Designing a nanobody against a DeoR family transcriptional regulator

Our target is a DeoR family transcriptional regulator from Paracoccaceae: MSVGKKGVRQSKLLSYLKESGYESLEQLATKLSVSEQTIRRDITELDQKKLARRTHGGVAFLGGLDSQDYLRRRFESKNTKQRIAQRVAEMVSDGDSIFLDAGTTCVAVAEALNVRENLKIVTYNLGAVIALKDRTDFTMAIPGGFIRHIDGSVIGDFSTDFIRRFHFDVAVISASGIDTDGIMGDDNHWEVVNVRTVMELSARTVLALDSSKFYRAGLVPLGPISDVDALVTDTLPDGNLREILLQGTDTKISE

Our starting nanobody, numbered sequentially along its chain, is: QVQLVESGGALVQPGGSLRLSCAASGFTVSSTSMRWYRQAPGKEREWVAAIFGDSGGTTYEDSVKGRFTISRDDARNTVYLQMNSLKPEDTAVYYCAAFLAPEDYDVAKVGSNRHWGQGTQVTVSS

In silico complex, binder last:
């Protein structure tokens, strides 16, 4: 009994796309050990079946009804940051202006935003830029300045002035922790100044934060959780912080 | 001190129109991004619309696009929400809001930086 090599390859291709939400043609060709031309042909067929969408620089996962149930179970096994990121991406509409903060959670959010079209993105997060650099339908802006190697952020006096030139439909921010009183914190004054500026400029602010950050004081207070419109996290903490979060903002659990 | 005072809430019939006002003091609305939120009974407060400071650009929640218009009067330091084609699901208390970070950075300052009015009730029923 022969199983078509095309059929097996396309199943693996969909599995990679479901896991990441988006892949470049080069990445898919490397992972599957085939040419980019082969990947293009596969994606054309999958797009016709509405299982994947060809984008300018890559392929986004769409899922069909039958593959939706199978692939949903695979998404449930993904790491925490990817699930948070997918929930955040659901809060973003095509054509939105978006700010993306520093940190690995916001890199995951950038990766999840590959399912959207025509976004306008401002960020000082190099990882987010790299995740989206091939999306020519996205308008992306990043400030000039110095690279902070710890997190790949672009920092300097110009960042705040640069950010003030924009307005955002949605700002996605992160934090180093939320303390016992529900106060968000970060590691330095530069981040706090920029995040507060972004919050002033944005119609809605979303905090994307995994549960390892609960009950942790940041070095520099950013503000109470009630300053954000939504919190997206993997699970709520036990204890008094749970009630503070539920009363303070629209708390959304990634599932 | 920052104050936001909403007015103009009323009982209206479906398909009707209503204009809400938000008088601001203690800061300048023309340089501040101003927002409208609403909260229906038993539901969470949800964002409705924003008008951006300086540029005057506007953005709306999907369910109100084409029906609601946010605007401002700089001379009166007032923000408006014109609501047309009202539906029963628009019934809510409407709040005006602004985010105003302190000019002086203070690592110990923990009070809320979002400022809200007291709200104005809009009821849409036949």
């Amino acid at each position: 009994m022969s199983v078509g090599k095309k059929g097996v390859r396309q199943s693996k291709l969909l599995s990679y796309l479901k896991e990441s939400g988006y892949e470049s043609l080069e990445q898919l060709a490397t992972k599957l050990s085939v040419s980019e031309q082969t990947i293009r042909r596969d994606i054309t067929e999958l797009d016709q079946k509405k299982l994947a969408r060809r984008t300018h620089g890559g392929v986004a996962f769409l899922g069909g009804l039958d593959s939706q149930d199978y692939l949903r179970r695979r998404f449930e096994s993904k790491n925490t940051k990817q699930r948070i990121a997918q929930r955040v991406a659901e809060m973003v509409s095509d054509g939105d202006s978006i700010f993306l903060d520093a940190g690995t959670t916001c890199v995951a959010v950038a990766e999840a935003l590959n399912v959207r079209e025509n976004l306008k993105i401002v960020t000082y997060n190099l990882g987010a830029v790299i995740a989206l650099k091939d999306r020519t339908d996205f308008t992306m802006a990043i400030p000039g300045g110095f690279i902070r190697h710890i997190d790949g952020s672009v920092i300097g006096d110009f960042s705040t002035d640069f950010i003030r030139r924009f307005h955002f439909d949605v700002a996605v921010i992160s934090a180093s922790g939320i303390d016992t009183d529900g106060i968000m914190g970060d590691d330095n004054h530069w981040e706090v100044v920029n995040v507060r500026t972004v919050m002033e400029l944005s119609a809605r602010t979303v905090l994307a934060l995994d549960s390892s950050k609960f009950y942790r004081a940041g070095l520099v207070p950013l503000g109470p959780i009630s300053d954000v419109d939504a919190l997206v996290t993997d699970t709520l903490p036990d204890g008094n912080l749970r009630e503070i979060l539920l009363q303070g903002t629209d708390t959304k659990i990634s599932e | 001190q920052v104050q936001l005072v909403e007015s103009g809430g009323a009982l209206v019939q479906p398909g009707g129109s209503l204009r809400l006002s938000c008088a601001a003091s203690g800061f300048t609305v023309s340089s501040t991004s101003m927002r409208w939120y609403r909260q229906a009974p038993g539901k969470e407060r949800e964002w409705v619309a924003a008008i951006f400071g300086d540029s005057g650009g506007t953005t709306y929640e999907d369910s109100v696009k084409g029906r609601f218009t946010i605007s401002r009067d700089d001379a009166r330091n007032t923000v408006y929400l014109q609501m047309n084609s009202l539906k029963p699901e628009d019934t809510a208390v409407y709040y005006c809001a602004a985010f105003l970070a302190p000019e002086d950075y203070d690592v110990a300052k923990v009070g809320s930086n979002r400022h809200w009015g007291q709200g104005t009730q809009v009821t849409v029923s036949s």

None of these binders has been made or tested, so every structure and outcome is a prediction.

Round 1. Following R35L/F52Y/Y105S, the nanobody is predicted to bind far less tightly than the starting design, which remains our baseline. In that design, binder Arg35 hydrogen-bonds to the target backbone at Met199, Glu200 and Ser202. Binder Phe52 rests on target His167, Phe168 and Ala203, and binder Tyr105 on target His189, Val192 and Arg196. The variant cannot be placed reliably. Leucine's inability to replace the arginine's hydrogen bonds is one possible cause.

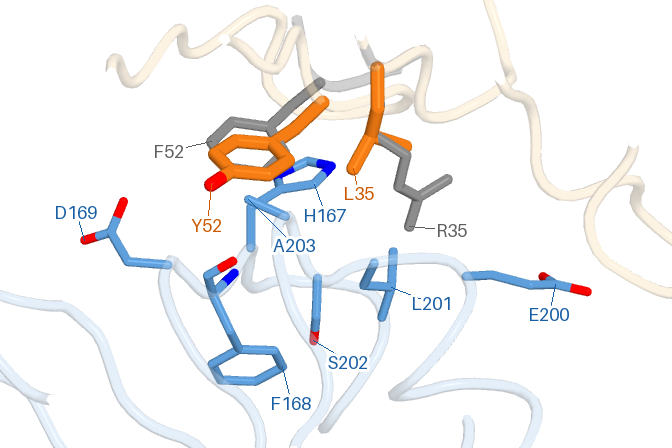
F52Y and R35L are overlaid on the baseline pose near target His167, Phe168 and Glu200, with old side chains gray, new ones orange and target residues blue. Each close-up shows one of several predicted models, with close polar atoms joined by dashes; a bond that most other predictions lack is treated as absent in the text.

Round 2. The L100G/S112N variant, modelled with the target, seems a much weaker binder, and we drop it. Binder Leu100 only grazes target Glu200, while binder Ser112 hydrogen-bonds to target Asp227. No convincing complex emerges for the variant. Glycine may loosen the CDR3 loop, or asparagine may fit poorly beside the aspartate.

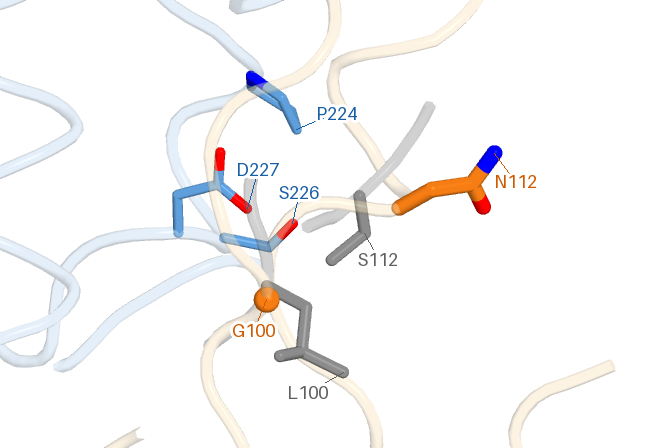
S112N and L100G are overlaid on the baseline pose, with target Pro224, Ser226 and Asp227.

Round 3. With A50D/F52V/F99Q, predicted binding comes out far weaker, so the baseline stands. Binder Ala50 and Phe52 both touch target Ala203, and binder Phe99 lies against target Met199, Glu200 and Asp227. The new contacts are uncertain, but making these hydrophobic side chains charged, smaller or polar plausibly spoils their packing.

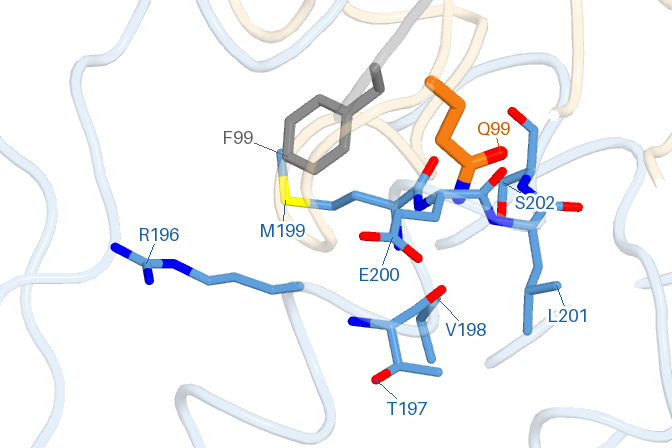
F99Q is superimposed on the baseline pose beside target Met199 and Glu200.

Round 4. Where S33T/G57A/F99L is made, computed affinity climbs, and we have a new baseline. Binder Thr33 keeps serine's hydrogen bond to the target's Glu200 backbone, and binder Leu99 covers the same residues as phenylalanine, so a ring seems unnecessary there. Binder position 57 has no lasting contact before or after. Elsewhere, binder Ser55 gains a hydrogen bond to target His167, and binder Arg114 trades the backbone of target Ser226 for that of Asp227. We cannot credit any single substitution.

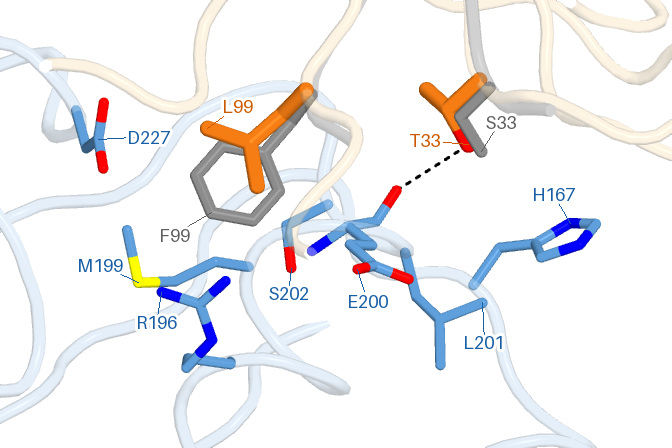
F99L and S33T are shown with target Met199, Glu200 and Asp227.

Round 5. Assuming the binder acquires R35L/R114E, we expect a far less stable complex, and we keep the baseline. Both binder arginines hydrogen-bond to target backbone, and Arg114 also forms a salt bridge with target Asp229. The variant has no dependable pose, perhaps because those bonds are gone and glutamate would face a like charge.

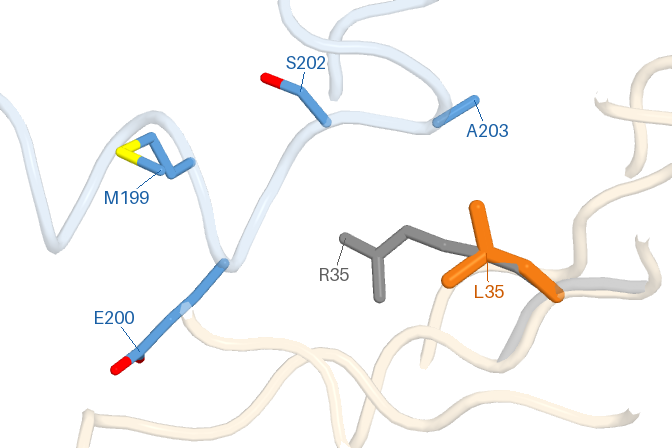
R35L is overlaid on the baseline pose beside target Met199, Glu200, Ser202 and Ala203.

Round 6. A50W/N113K/R114H is predicted to strongly disfavor complex formation, and is set aside. Binder Asn113 holds target Asp227 through both backbone and side chain, next to the Arg114 salt bridge. Without a trustworthy new structure, we can only infer that lysine and histidine disturb this network, or that tryptophan crowds target Ala203.

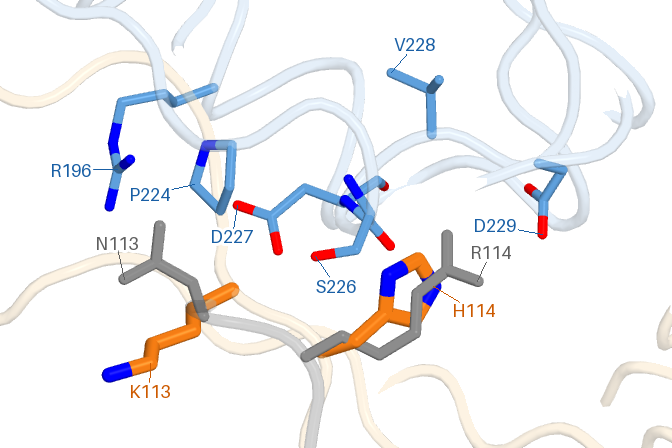
R114H and N113K are superimposed on the baseline pose near target Asp227 and Asp229.

Round 7. Following G53N/D104Y, the nanobody is expected to bind less tightly, so the baseline stays. Binder Asn53 bonds to target His167 through its side chain, where glycine uses its backbone. Binder Asp104 brushes target Arg196, while tyrosine finds no regular partner. Binder Arg35 loses its bond to target Glu200, and the binder's Arg114 backbone releases target Asp227. These losses may outweigh the gains, which include binder Tyr105 settling against target Pro221 and Gly223.

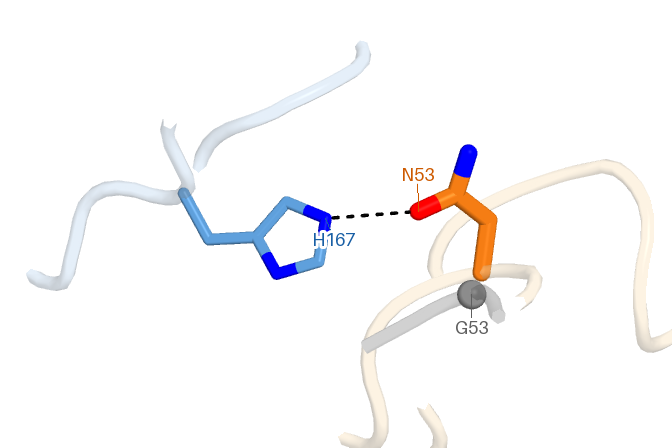
G53N is shown beside target His167.

Round 8. The modelled F52Y/G111D variant appears to be a far weaker binder, and is not kept. Binder Tyr52 retains phenylalanine's packing and adds hydrogen bonds to target Phe168 and Asp169. Binder position 111 skims target Pro224 either way. However, binder Asn113 and Arg114 lose hydrogen bonds to target Asp227, possibly because the new aspartate is unwelcome near this acidic patch. Extra bonds in one place need not improve the whole interface.

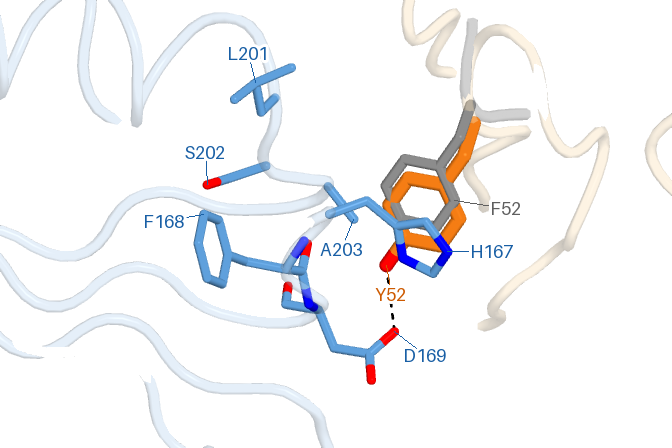
F52Y is shown with target His167, Phe168, Asp169 and Ala203.

Round 9. With F52M/R114Y, computed binding comes out much weaker than for the baseline, which we retain. The binder gives up both the ring against target His167 and Phe168 and the charge paired with target Asp229. Either loss could explain why no clear binding arrangement is found.

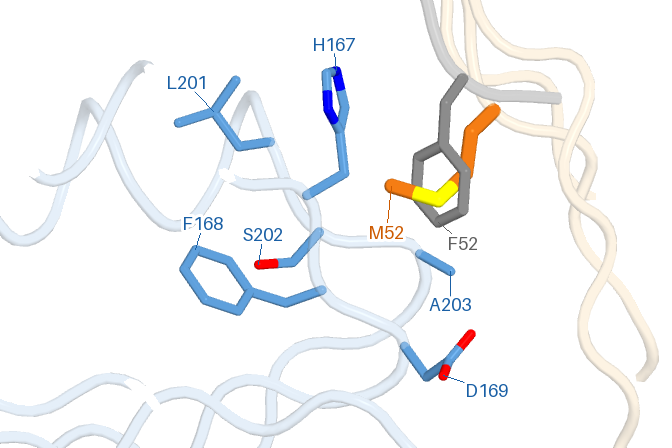
F52M is shown near target His167, Phe168 and Ala203.

Round 10. Where F52H/T59F/V107W is made, predicted affinity falls sharply, and the baseline holds. The variant's placement is unresolved. Histidine makes binder position 52 more polar, and binder Phe59 lacks the hydroxyl that bonds to target Asp169. Tryptophan adds bulk where binder Val107 lightly touches target Pro221. Any of these might contribute.

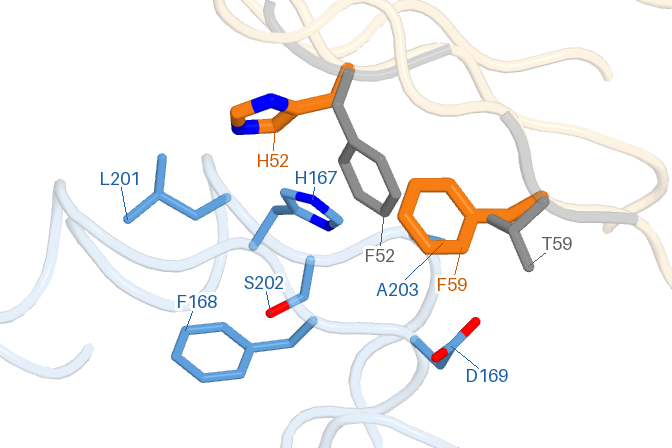
F52H and T59F are shown with target His167, Phe168 and Asp169.

Round 11. Assuming the binder acquires F52P/D104I, the modelled complex will be far less stable, so we move on without it. No reliable pose results. Since binder Asp104 hardly meets target Arg196, the likelier cause is proline, which removes the ring against target His167 and Phe168 and may distort CDR2.

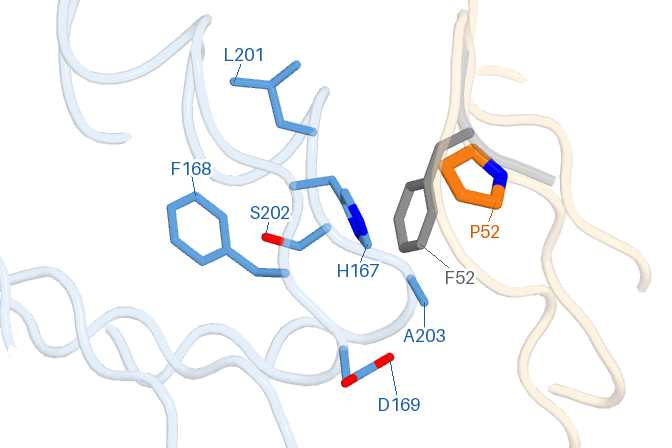
F52P is shown beside target His167, Phe168 and Ala203.

Round 12. T33L/S55H likely disfavors complex formation, by a wide computed margin, and the baseline is unchanged. Binder Thr33 bonds to the target's Glu200 backbone, and binder Ser55 to target His167. The variant's contacts cannot be read with confidence, but larger side chains may not fit where these small hydroxyl-bearing ones sit.

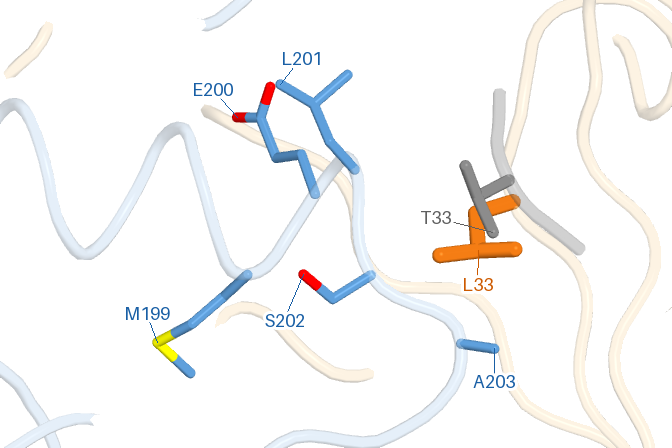
T33L is shown with target Met199, Glu200 and Leu201.

Round 13. Following G53P/A101F, the nanobody is predicted to bind more tightly, and becomes the baseline. Binder Phe101 keeps alanine's backbone bond to target Glu200 and adds packing against target Arg196, Met199 and Glu200. Binder Pro53 leans on target His167 in place of glycine's hydrogen bond. Binder Arg35 and Ser55 lose bonds to target Glu200 and His167 respectively, so the added packing probably compensates, though neither substitution is tried alone.

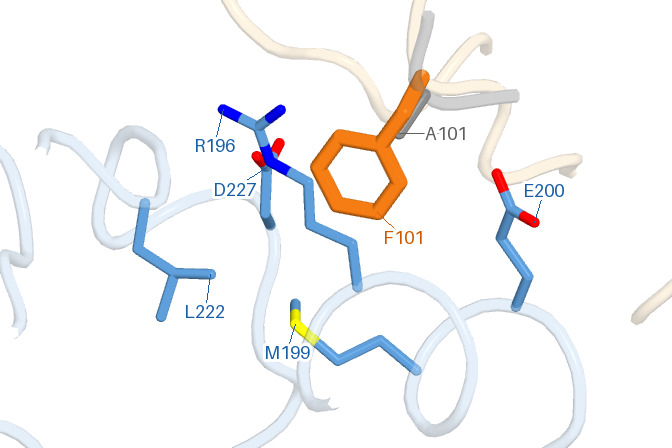
A101F is shown with target Arg196, Met199 and Glu200.

Round 14. The Y105R/G111K variant, modelled in complex, seems a stronger binder, and we carry it forward. Binder Tyr105 contacts target Arg196 and Leu222, whereas arginine makes no persistent contact. Binder Lys111 bonds through its backbone to target Ser226, where glycine only grazes target Pro224. Binder Arg114 gains bonds to the target backbone at Ser226 and Val228, and binder Val107 shifts from target Pro221 to Arg196. The loop may sit better, or the added positive charge may suit the acidic surface.

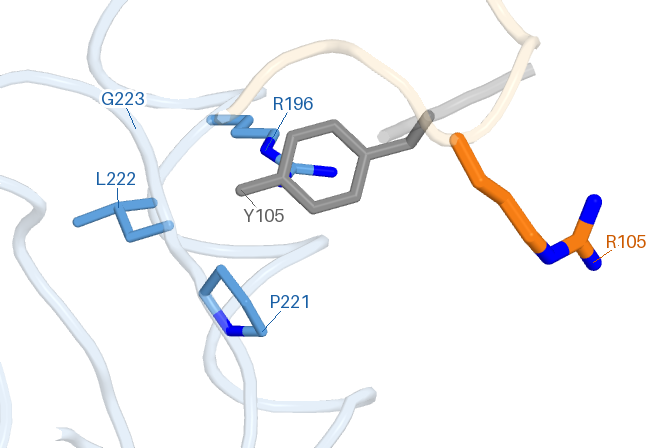
Y105R is shown with target Arg196, Pro221 and Leu222.

Round 15. With F52Y/T59F/N113R, predicted binding comes out far weaker, and we stay with the baseline. Binder Phe52 now rests on target His167, Leu201 and Ser202, while binder Thr59 and Asn113 bond to target Asp169 and Asp227 respectively. The variant finds no credible pose, suggesting that extra positive charge cannot make up for disturbing these contacts.

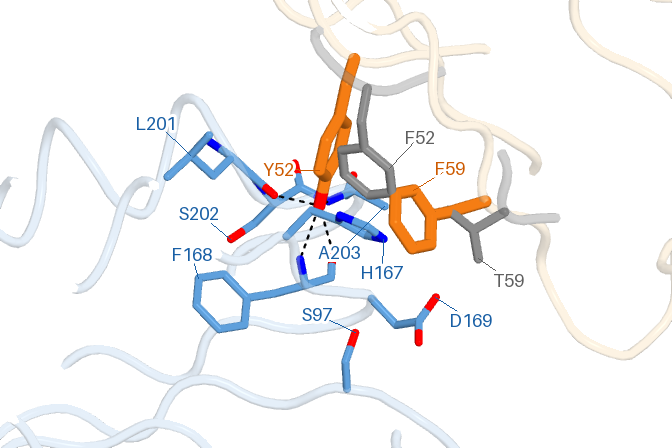
F52Y and T59F are shown near target His167, Phe168 and Asp169.

Round 16. Where F101L/A108Y/K111G is made, computed affinity drops, and the baseline remains. Binder Leu101 still touches target Arg196 and Glu200 but misses Met199, and binder Tyr108 meets target Pro221 as alanine does. Binder Gly111 loses the bond to target Ser226, and binder Arg114 no longer lies against target Asp227. The contacts point toward positions 101 and 111 without separating them.

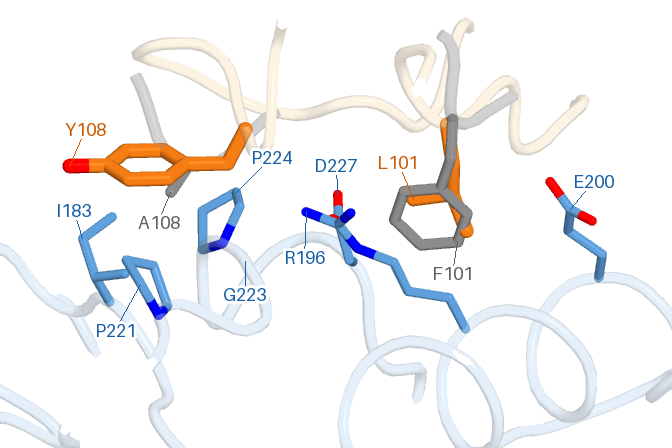
F101L and A108Y are shown with target Arg196, Glu200 and Pro221.

The best design overall comes from round 14. It carries S33T/G53P/G57A/F99L/A101F/Y105R/G111K, has a confidently modelled interface, and is predicted to bind far better than the starting nanobody.

Its sequence is: QVQLVESGGALVQPGGSLRLSCAASGFTVSSTTMRWYRQAPGKEREWVAAIFPDSGATTYEDSVKGRFTISRDDARNTVYLQMNSLKPEDTAVYYCAALLFPEDRDVAKVKSNRHWGQGTQVTVSS

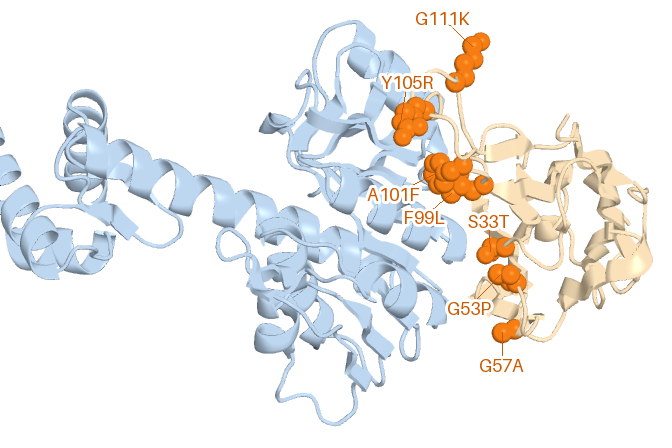
The final complex has the target in pale blue and the binder in pale orange, with side chains that differ from the start as orange spheres.

So what does this target want? The predictions favor well-placed polar partners for its aspartates and exposed backbone. On the binder, that means Ser112 and Asn113 for target Asp227, Arg114 and Tyr37 for target Asp229, and Thr59 for target Asp169. Binder Arg35 and a small hydroxyl-bearing residue at position 33 serve the target backbone from Met199 to Ala203.

Around these bonds, the predictions favor hydrophobic packing from binder Trp47, a small Ala50, phenylalanine at 52 and 101, and leucine or phenylalanine at 99. Binder Pro53, Arg105 and Lys111 are favored in the combinations tried.

They argue against replacing binder Arg35, Phe52, Thr59, Asn113 or Arg114, placing bulky residues at 33 or 50, and bringing negative charge near target Asp227 and Asp229. Because the substitutions always come in groups, these warnings are firmest where they recur, as at binder Phe52 and Arg114.